# A helical minibinder against an arginine repressor

The starting design is an 87-residue helical minibinder that sits against the β-strands of its target, the arginine repressor from Propionibacteriaceae. All structures and outcomes described here come from computation, and none has been measured by experiment.

Target sequence: MASPTRAGRLATLRQLLAEARYTSQGELIDALAEEGIVVSQPTLSKDLLELGAVRQRAVGGALVYAEALEAGESAALEKLARLCAELLQSIRHAGTQILVRTPPGAAQYFASYLDLAGLPGVLGTIAGDDTVLVIATDNEAANRTVGCISEMTKSGRPAVREDS

Starting binder sequence: SEVTEKEIDEIAEKVEKKLKKLFKKFSKEDAEKFKYFIILKYKGNKERAYEFLKALLEGLDEHKDDPEMLKAILKVFDKFIKRFENQ

At the centre of the interface, binder residues F34, F52, V76 and F77 gather around target I126, while binder L56, A72 and I73 cover target I135, L99 and L133, respectively. Polar contacts border this hydrophobic patch. Binder K41 forms a salt bridge with target D115, binder D66 with target R92, and binder K75 with target D130.

Each variant is made from the best design so far, called the working design, and compared with it. All mutations are in the binder, and target residues are always labelled as such.

## The rim of the hydrophobic patch

The first variant carries F80Y in helix 4 and is predicted to bind more weakly than the starting design. F80 has no stable contact with the target, whereas the tyrosine rests against target I126. An added contact does not explain a loss, so the cost may lie in accommodating a polar hydroxyl group among nonpolar side chains.

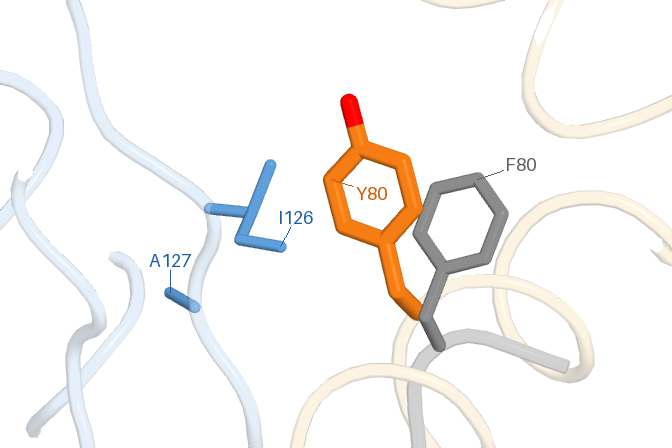
F80Y beside target I126 and A127, with the old side chain in gray, the new one in orange and target residues in blue. Only one of the repeated predictions is pictured each time, with dashes for its possible hydrogen bonds; only those that persist from model to model count as bonds in the text.

Consider K41Q with K79F, which together worsen predicted binding. In helix 2, K41 pairs with target D115 and hydrogen bonds to the backbone of target T125, but the shorter, neutral glutamine only grazes them. In helix 4, F79 lies against target G128 and D129 much as the lysine does. R83 also loses its hydrogen bond to the backbone of target A127. The missing polar contacts are a plausible cause, although the two mutations cannot be judged separately.

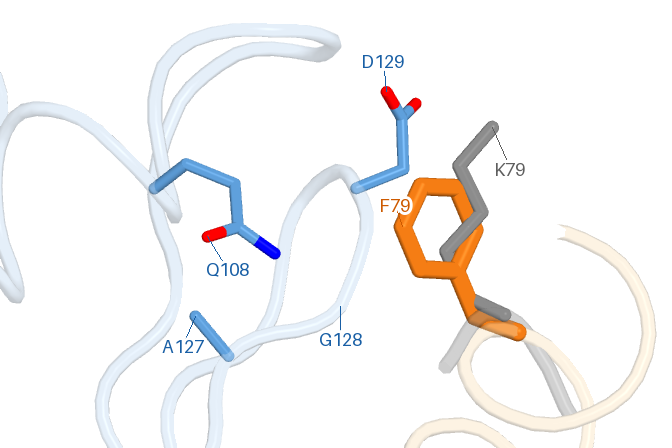
K79F beside target Q108, A127, G128 and D129.

H63I in helix 3 is likely an improvement, according to the prediction. The histidine touches target A94 and Q97 and hydrogen bonds to the latter, while isoleucine keeps only the contact with target A94. The benefit may come from adjustments elsewhere: M69 reaches target R92, V76 reaches target L133, and K79 leaves target G128 and replaces R83 in bonding to the backbone of target A127. H63I enters the working design.

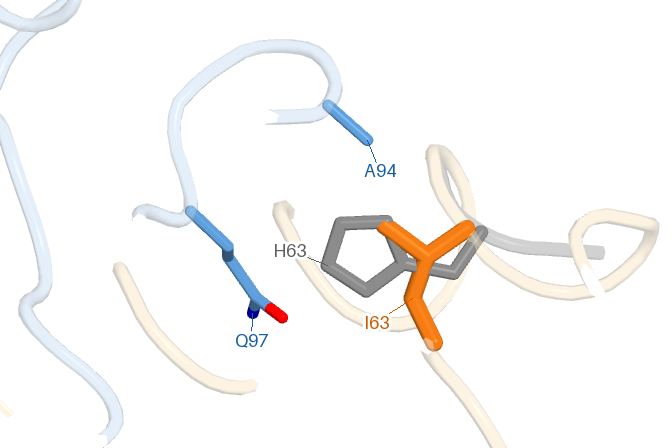
H63I near target A94 and Q97, with the old binder superimposed on the new pose.

For binding to the target, F80Y in this new background is predicted to be strongly detrimental. Neither ring makes a lasting target contact. K79 slips from its hydrogen bond with target A127 onto target G128 and D129, and V76 loses target L133. The hydroxyl seems to act indirectly, perhaps by changing how helix 4 sits.

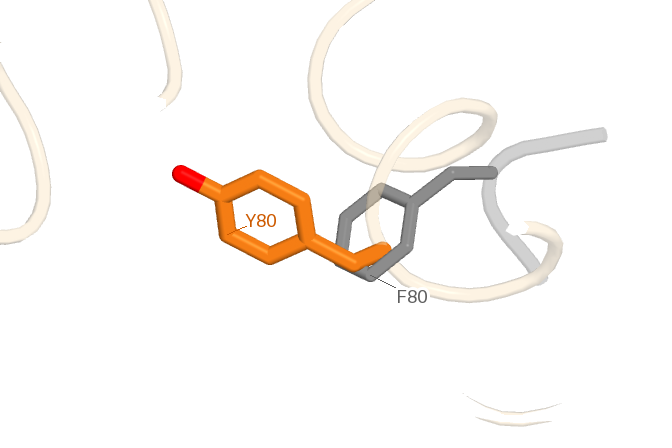
F80Y, with no target residue close enough to be drawn.

## Helices 2 to 4 across the strands

The takeaway for K41N, F52L, L60F and D66L together is that predicted binding deteriorates sharply. The variant cannot be placed reliably on the target, so its contacts are unknown. In the working design, K41 and the loop residue D66 form salt bridges with target D115 and R92. From helix 3, F52 covers target G124, T125, I126 and I135, and L60 brushes target Q97. Removing both charges while shrinking a central side chain probably takes away too much support.

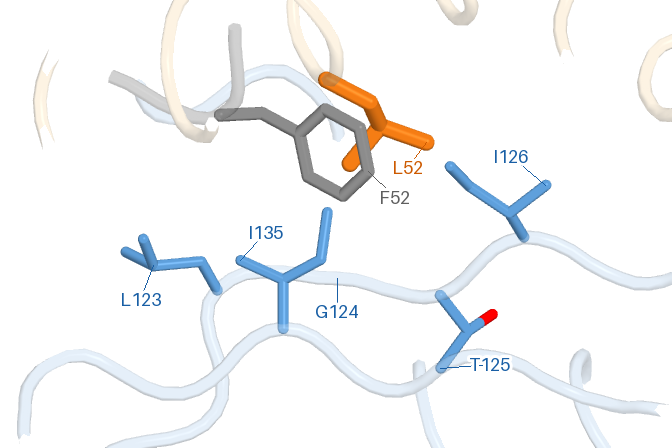
F52L beside target L123, G124, T125, I126 and I135.

Evaluated next is K43W with G59H, a variant expected to bind far more weakly than the working design. The loop residue K43 has no regular partner, but tryptophan reaches target R14. In helix 3, histidine presses on target T96 and bonds through its backbone to target Q97, both of which glycine hardly touches. The binder shifts, however, and L56, I63 and V76 lose contacts with target Q97, A94 and L133, respectively. The added bulk appears to win peripheral contacts at the expense of the existing fit.

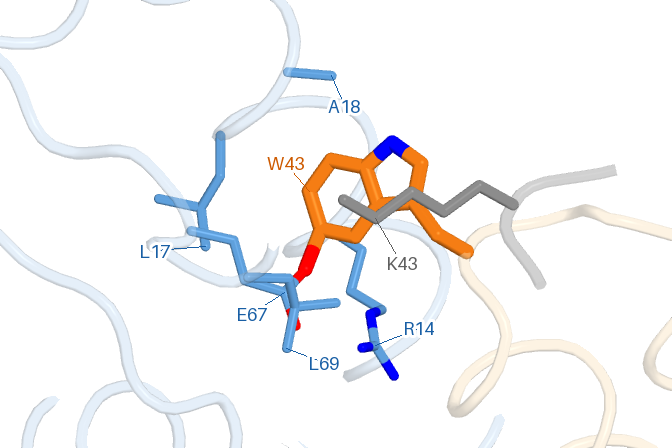
K43W with target R14, L17, A18, E67 and L69.

Consider V76A in helix 4, which greatly worsens computed binding. The branched valine fits against target I126, T131 and L133, whereas alanine only skims the surface. Other contacts go too, including hydrogen bonds from E62 to target T96 and from K79 to target A127. This single mutation suggests that valine's two methyl groups fill space that helps seat the whole binder.

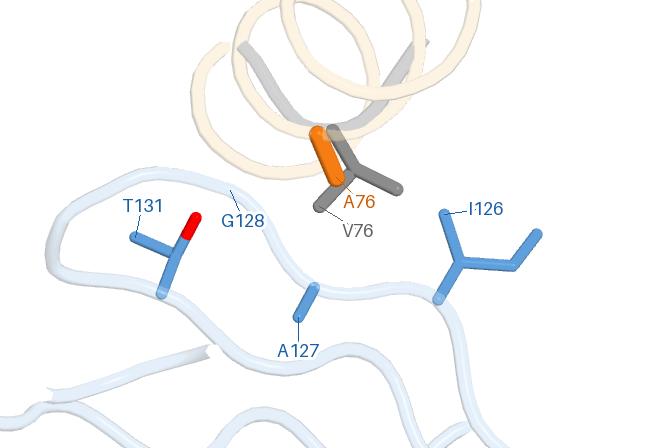
V76A near target I126, A127, G128 and T131, with the old binder superimposed on the new pose.

The combination of L40Q, E51Q, F52R and L60D is a large predicted setback. No trustworthy pose emerges. Beforehand, E51 leans on target L123 and F52 covers the central patch, while L40 and L60 have little or no target contact. Arginine is a poor chemical match for target I126 and I135, and making two leucines polar may disturb the binder's own core, but neither effect is isolated.

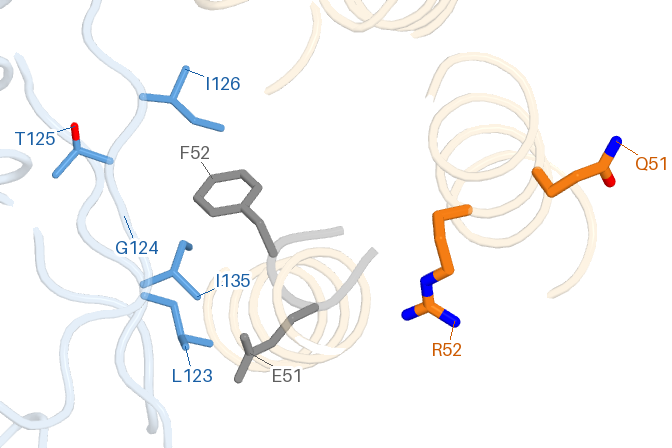
F52R and E51Q near target L123 to I126 and I135, with the variant superimposed on the earlier design's pose.

For modelled binding, L60M with A72E is neutral. Methionine at 60, like leucine, scarcely reaches target Q97. In helix 4, glutamate keeps alanine's contact with target L99 and adds a salt bridge to target R101, while F52 loses target T125 and M69 loses target R92. Those losses, or the cost of stripping water from the charges, may cancel the gain. Neither mutation is kept.

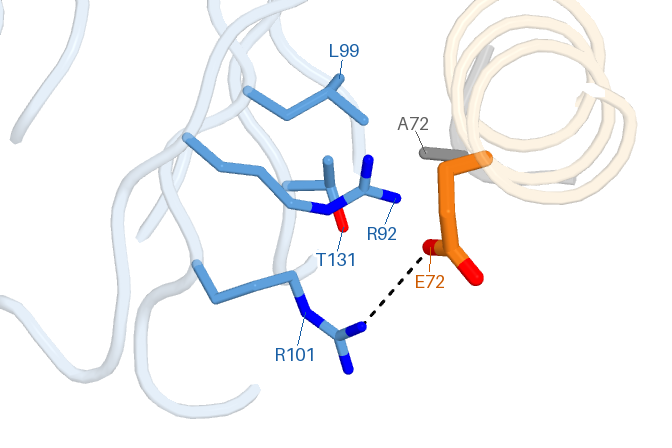
A72E beside target R92, L99, R101 and T131.

The takeaway for Y42F with K46L is that predicted binding improves. In helix 2, Y42 hydrogen bonds to the backbone of target L123, which phenylalanine merely brushes. Position 46 in helix 3 has no persistent target contact as either residue, and F52 loses target T125. The contacts do not explain the gain, which might arise from packing within the binder. Both mutations join H63I in the working design.

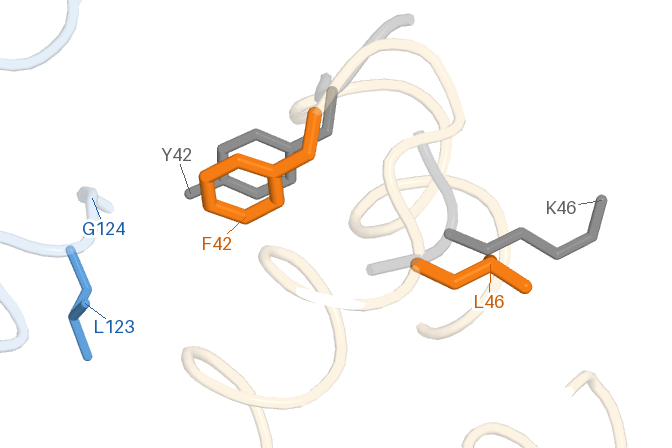
Y42F and K46L with target L123 and G124.

## Side chains near target I126 and A127

Evaluated on this updated working design, F80Y gives weaker predicted binding. Phenylalanine makes no consistent target contact, tyrosine just grazes target A127, and E62 gains a contact with target G95. Tyrosine has now fared worse in three backgrounds with differing contacts, which suggests that the position itself prefers a nonpolar ring.

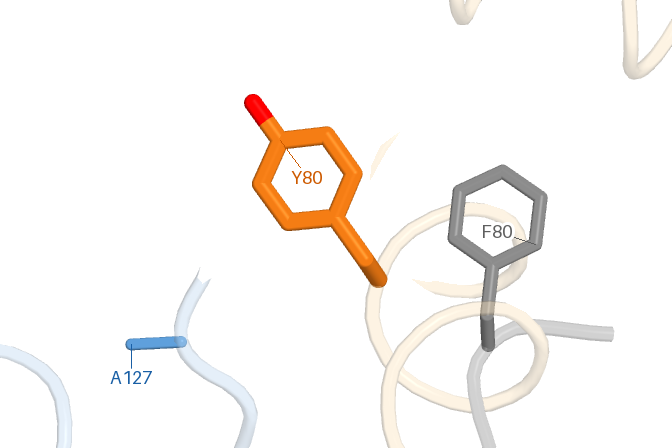
F80Y beside target A127.

Consider V76S, which is expected to worsen binding. Valine here lies against target I126 and T131. Serine still touches the isoleucine and forms a hydrogen bond with the threonine, but that bond apparently cannot replace the lost nonpolar bulk. As with alanine, the smaller side chain fares worse.

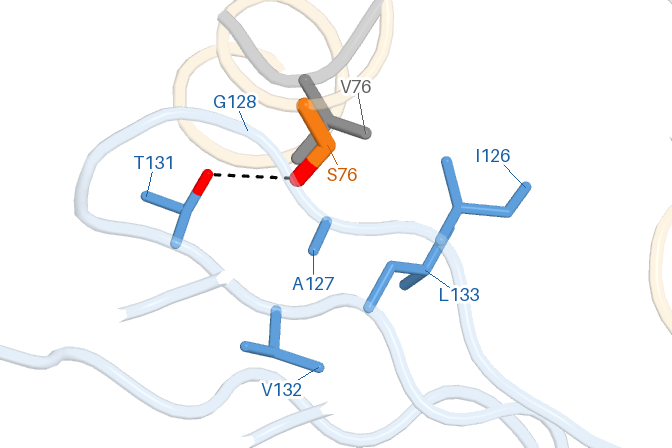
V76S among target I126, A127, G128, T131, V132 and L133.

L56F in helix 3 is likely a wash, with computed binding about unchanged. The hydrogen bond to target Q97 comes from the binder's backbone and survives the mutation. The ring adds packing against target L133 and I135, and E62 reaches target G95, yet these contacts bring no clear benefit. The working design retains leucine.

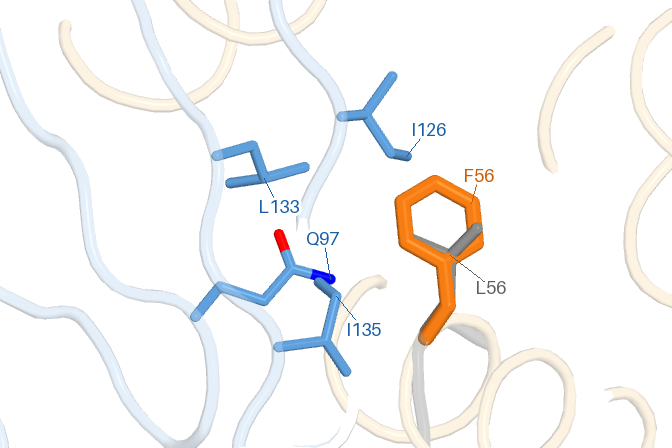
L56F near target Q97, I126, L133 and I135, with the old binder superimposed on the new pose.

## From target R92 across to L123

For binding to the target, D9K with M69F is predicted to be detrimental. Position 9 in helix 1 has no settled target contact before or after. In helix 4, M69 touches target R92, A94, Q97 and L99, and phenylalanine extends this footprint to target H93 and I98. However, E68 loses its salt bridge with target R92. Either that loss or the charge reversal in helix 1 could be responsible.

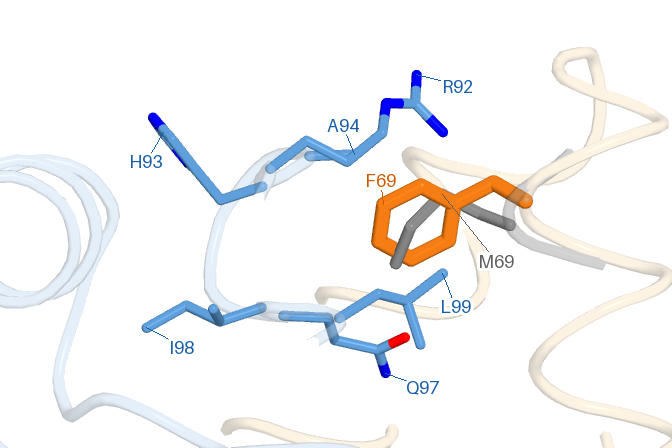
M69F against target R92, H93, A94, Q97, I98 and L99.

The takeaway for K41I, F52L, E68A and A72V is that modelled binding deteriorates severely. The variant has no dependable pose to inspect. It lacks the charges with which K41 and E68 engage target D115 and R92, loses the F52 ring over target I126, and enlarges the side chain facing target L99. As in the earlier combination containing F52L, the rim and centre change together, so the damage cannot be apportioned.

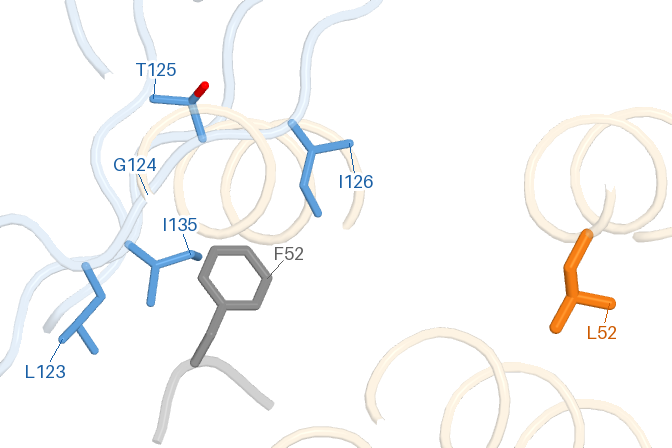
F52L near target L123 to I126 and I135, with the variant superimposed on the earlier design's pose.

Evaluated together, E51I, F52L, L60V and D66S give a binder predicted to bind far more weakly than the working design. Position 51 still touches target L123, and position 60 stays at the fringe of target Q97. Leucine at 52 keeps target G124 and I135 but no longer reaches target L123 or I126, while serine at 66 gives up the salt bridge to target R92. K41 is unchanged, so a large loss can occur with that lysine in place. The contacts point toward positions 52 and 66 without separating them.

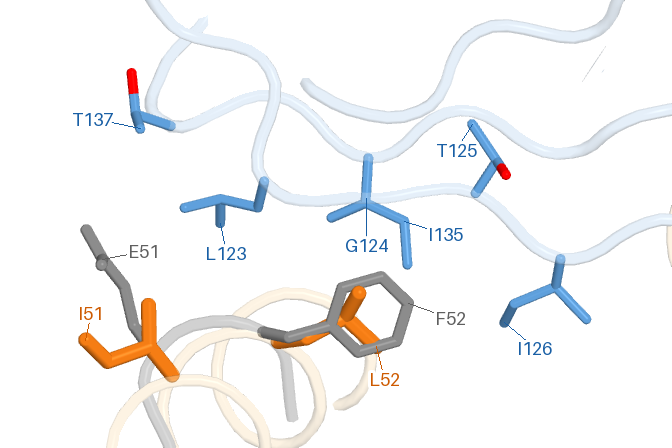
F52L and E51I beside target L123 to I126, I135 and T137.

Consider K41Q, F52A, L60R and K75R, which together greatly worsen expected binding. The placement is too uncertain for new contacts to be read. Arginine at 75 preserves the positive charge that lies between target D130 and R101, but glutamine at 41 cannot form a salt bridge with target D115, and alanine cannot span the patch beneath F52. These losses, and a new charge in place of the marginally contacting L60, may all contribute.

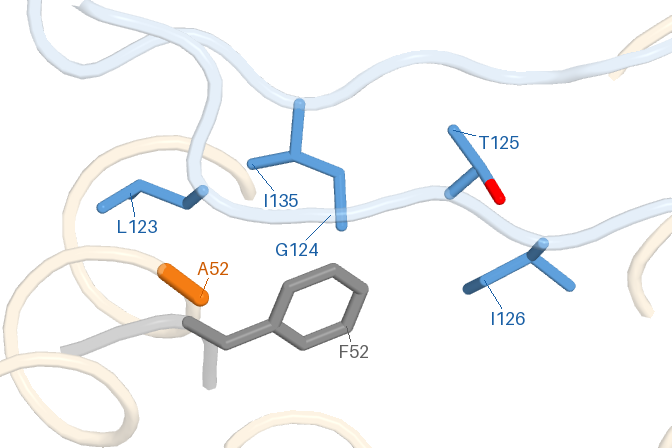
F52A beside target L123, G124, T125, I126 and I135.

The set K18Q, M69F, I73Y and R83K is a predicted improvement. F69 keeps methionine's contacts and adds target H93, I98 and L133. One helical turn away, Y73 retains isoleucine's contact with target L133 while also lying against target Q97 and hydrogen bonding to it. Position 18 in helix 1 stays out of the interface, and the loop residue 83 loses only faint contacts with target Q108 and A127. Elsewhere, E62, I63 and V76 gain target G95, Q97 and A127, respectively.

In contrast to the variant pairing M69F with D9K, this one preserves the salt bridge from E68 to target R92. The neighbouring rings may fit the strands well as a pair, although no single mutation can be credited. All four are carried forward.

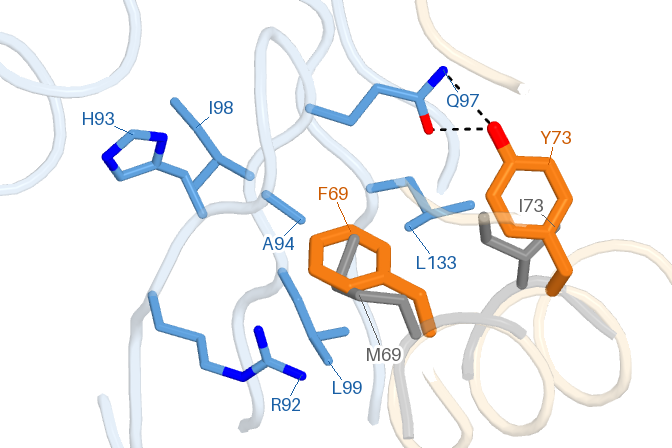
M69F and I73Y against target R92 to A94, Q97 to L99 and L133.

## The whole interface

The best design overall carries K18Q, Y42F, K46L, H63I, M69F, I73Y and R83K. Its interface is modelled with confidence, and it is predicted to bind far better than the starting design.

Final binder sequence: SEVTEKEIDEIAEKVEKQLKKLFKKFSKEDAEKFKYFIILKFKGNLERAYEFLKALLEGLDEIKDDPEFLKAYLKVFDKFIKKFENQ

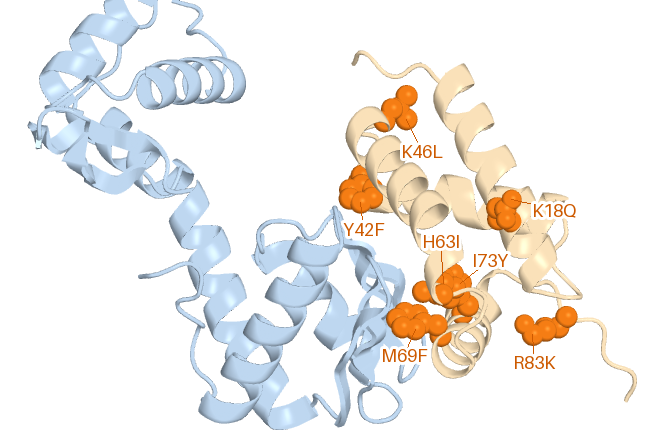
The final complex, with the target in pale blue, the binder in pale orange and side chains that differ from the start as orange spheres.

The predictions favor a well-filled hydrophobic centre over target I126, L133 and I135, supplied by binder F34, F52, L56, V76 and F77. The clearest evidence is at position 76, where valine outperforms both alanine and serine. Position 52 appears to need its large aromatic ring, although it is only ever replaced alongside other mutations. Position 56 accepts either leucine or phenylalanine.

Around that centre, the predictions favor isoleucine at 63 and, as parts of combined changes, F42 with L46 and the aromatic pair F69 and Y73 near target Q97. They also support keeping K41 opposite target D115, and D66 and E68 opposite target R92, since every variant that gives up one of these pairings fares worse, though always with several mutations present.

The changes to avoid are tyrosine at 80, small or polar side chains in the centre, and added bulk at 43 and 59 together. On this target, an extra contact alone does not ensure better predicted binding, and each must be weighed against the packing and salt bridges it may displace.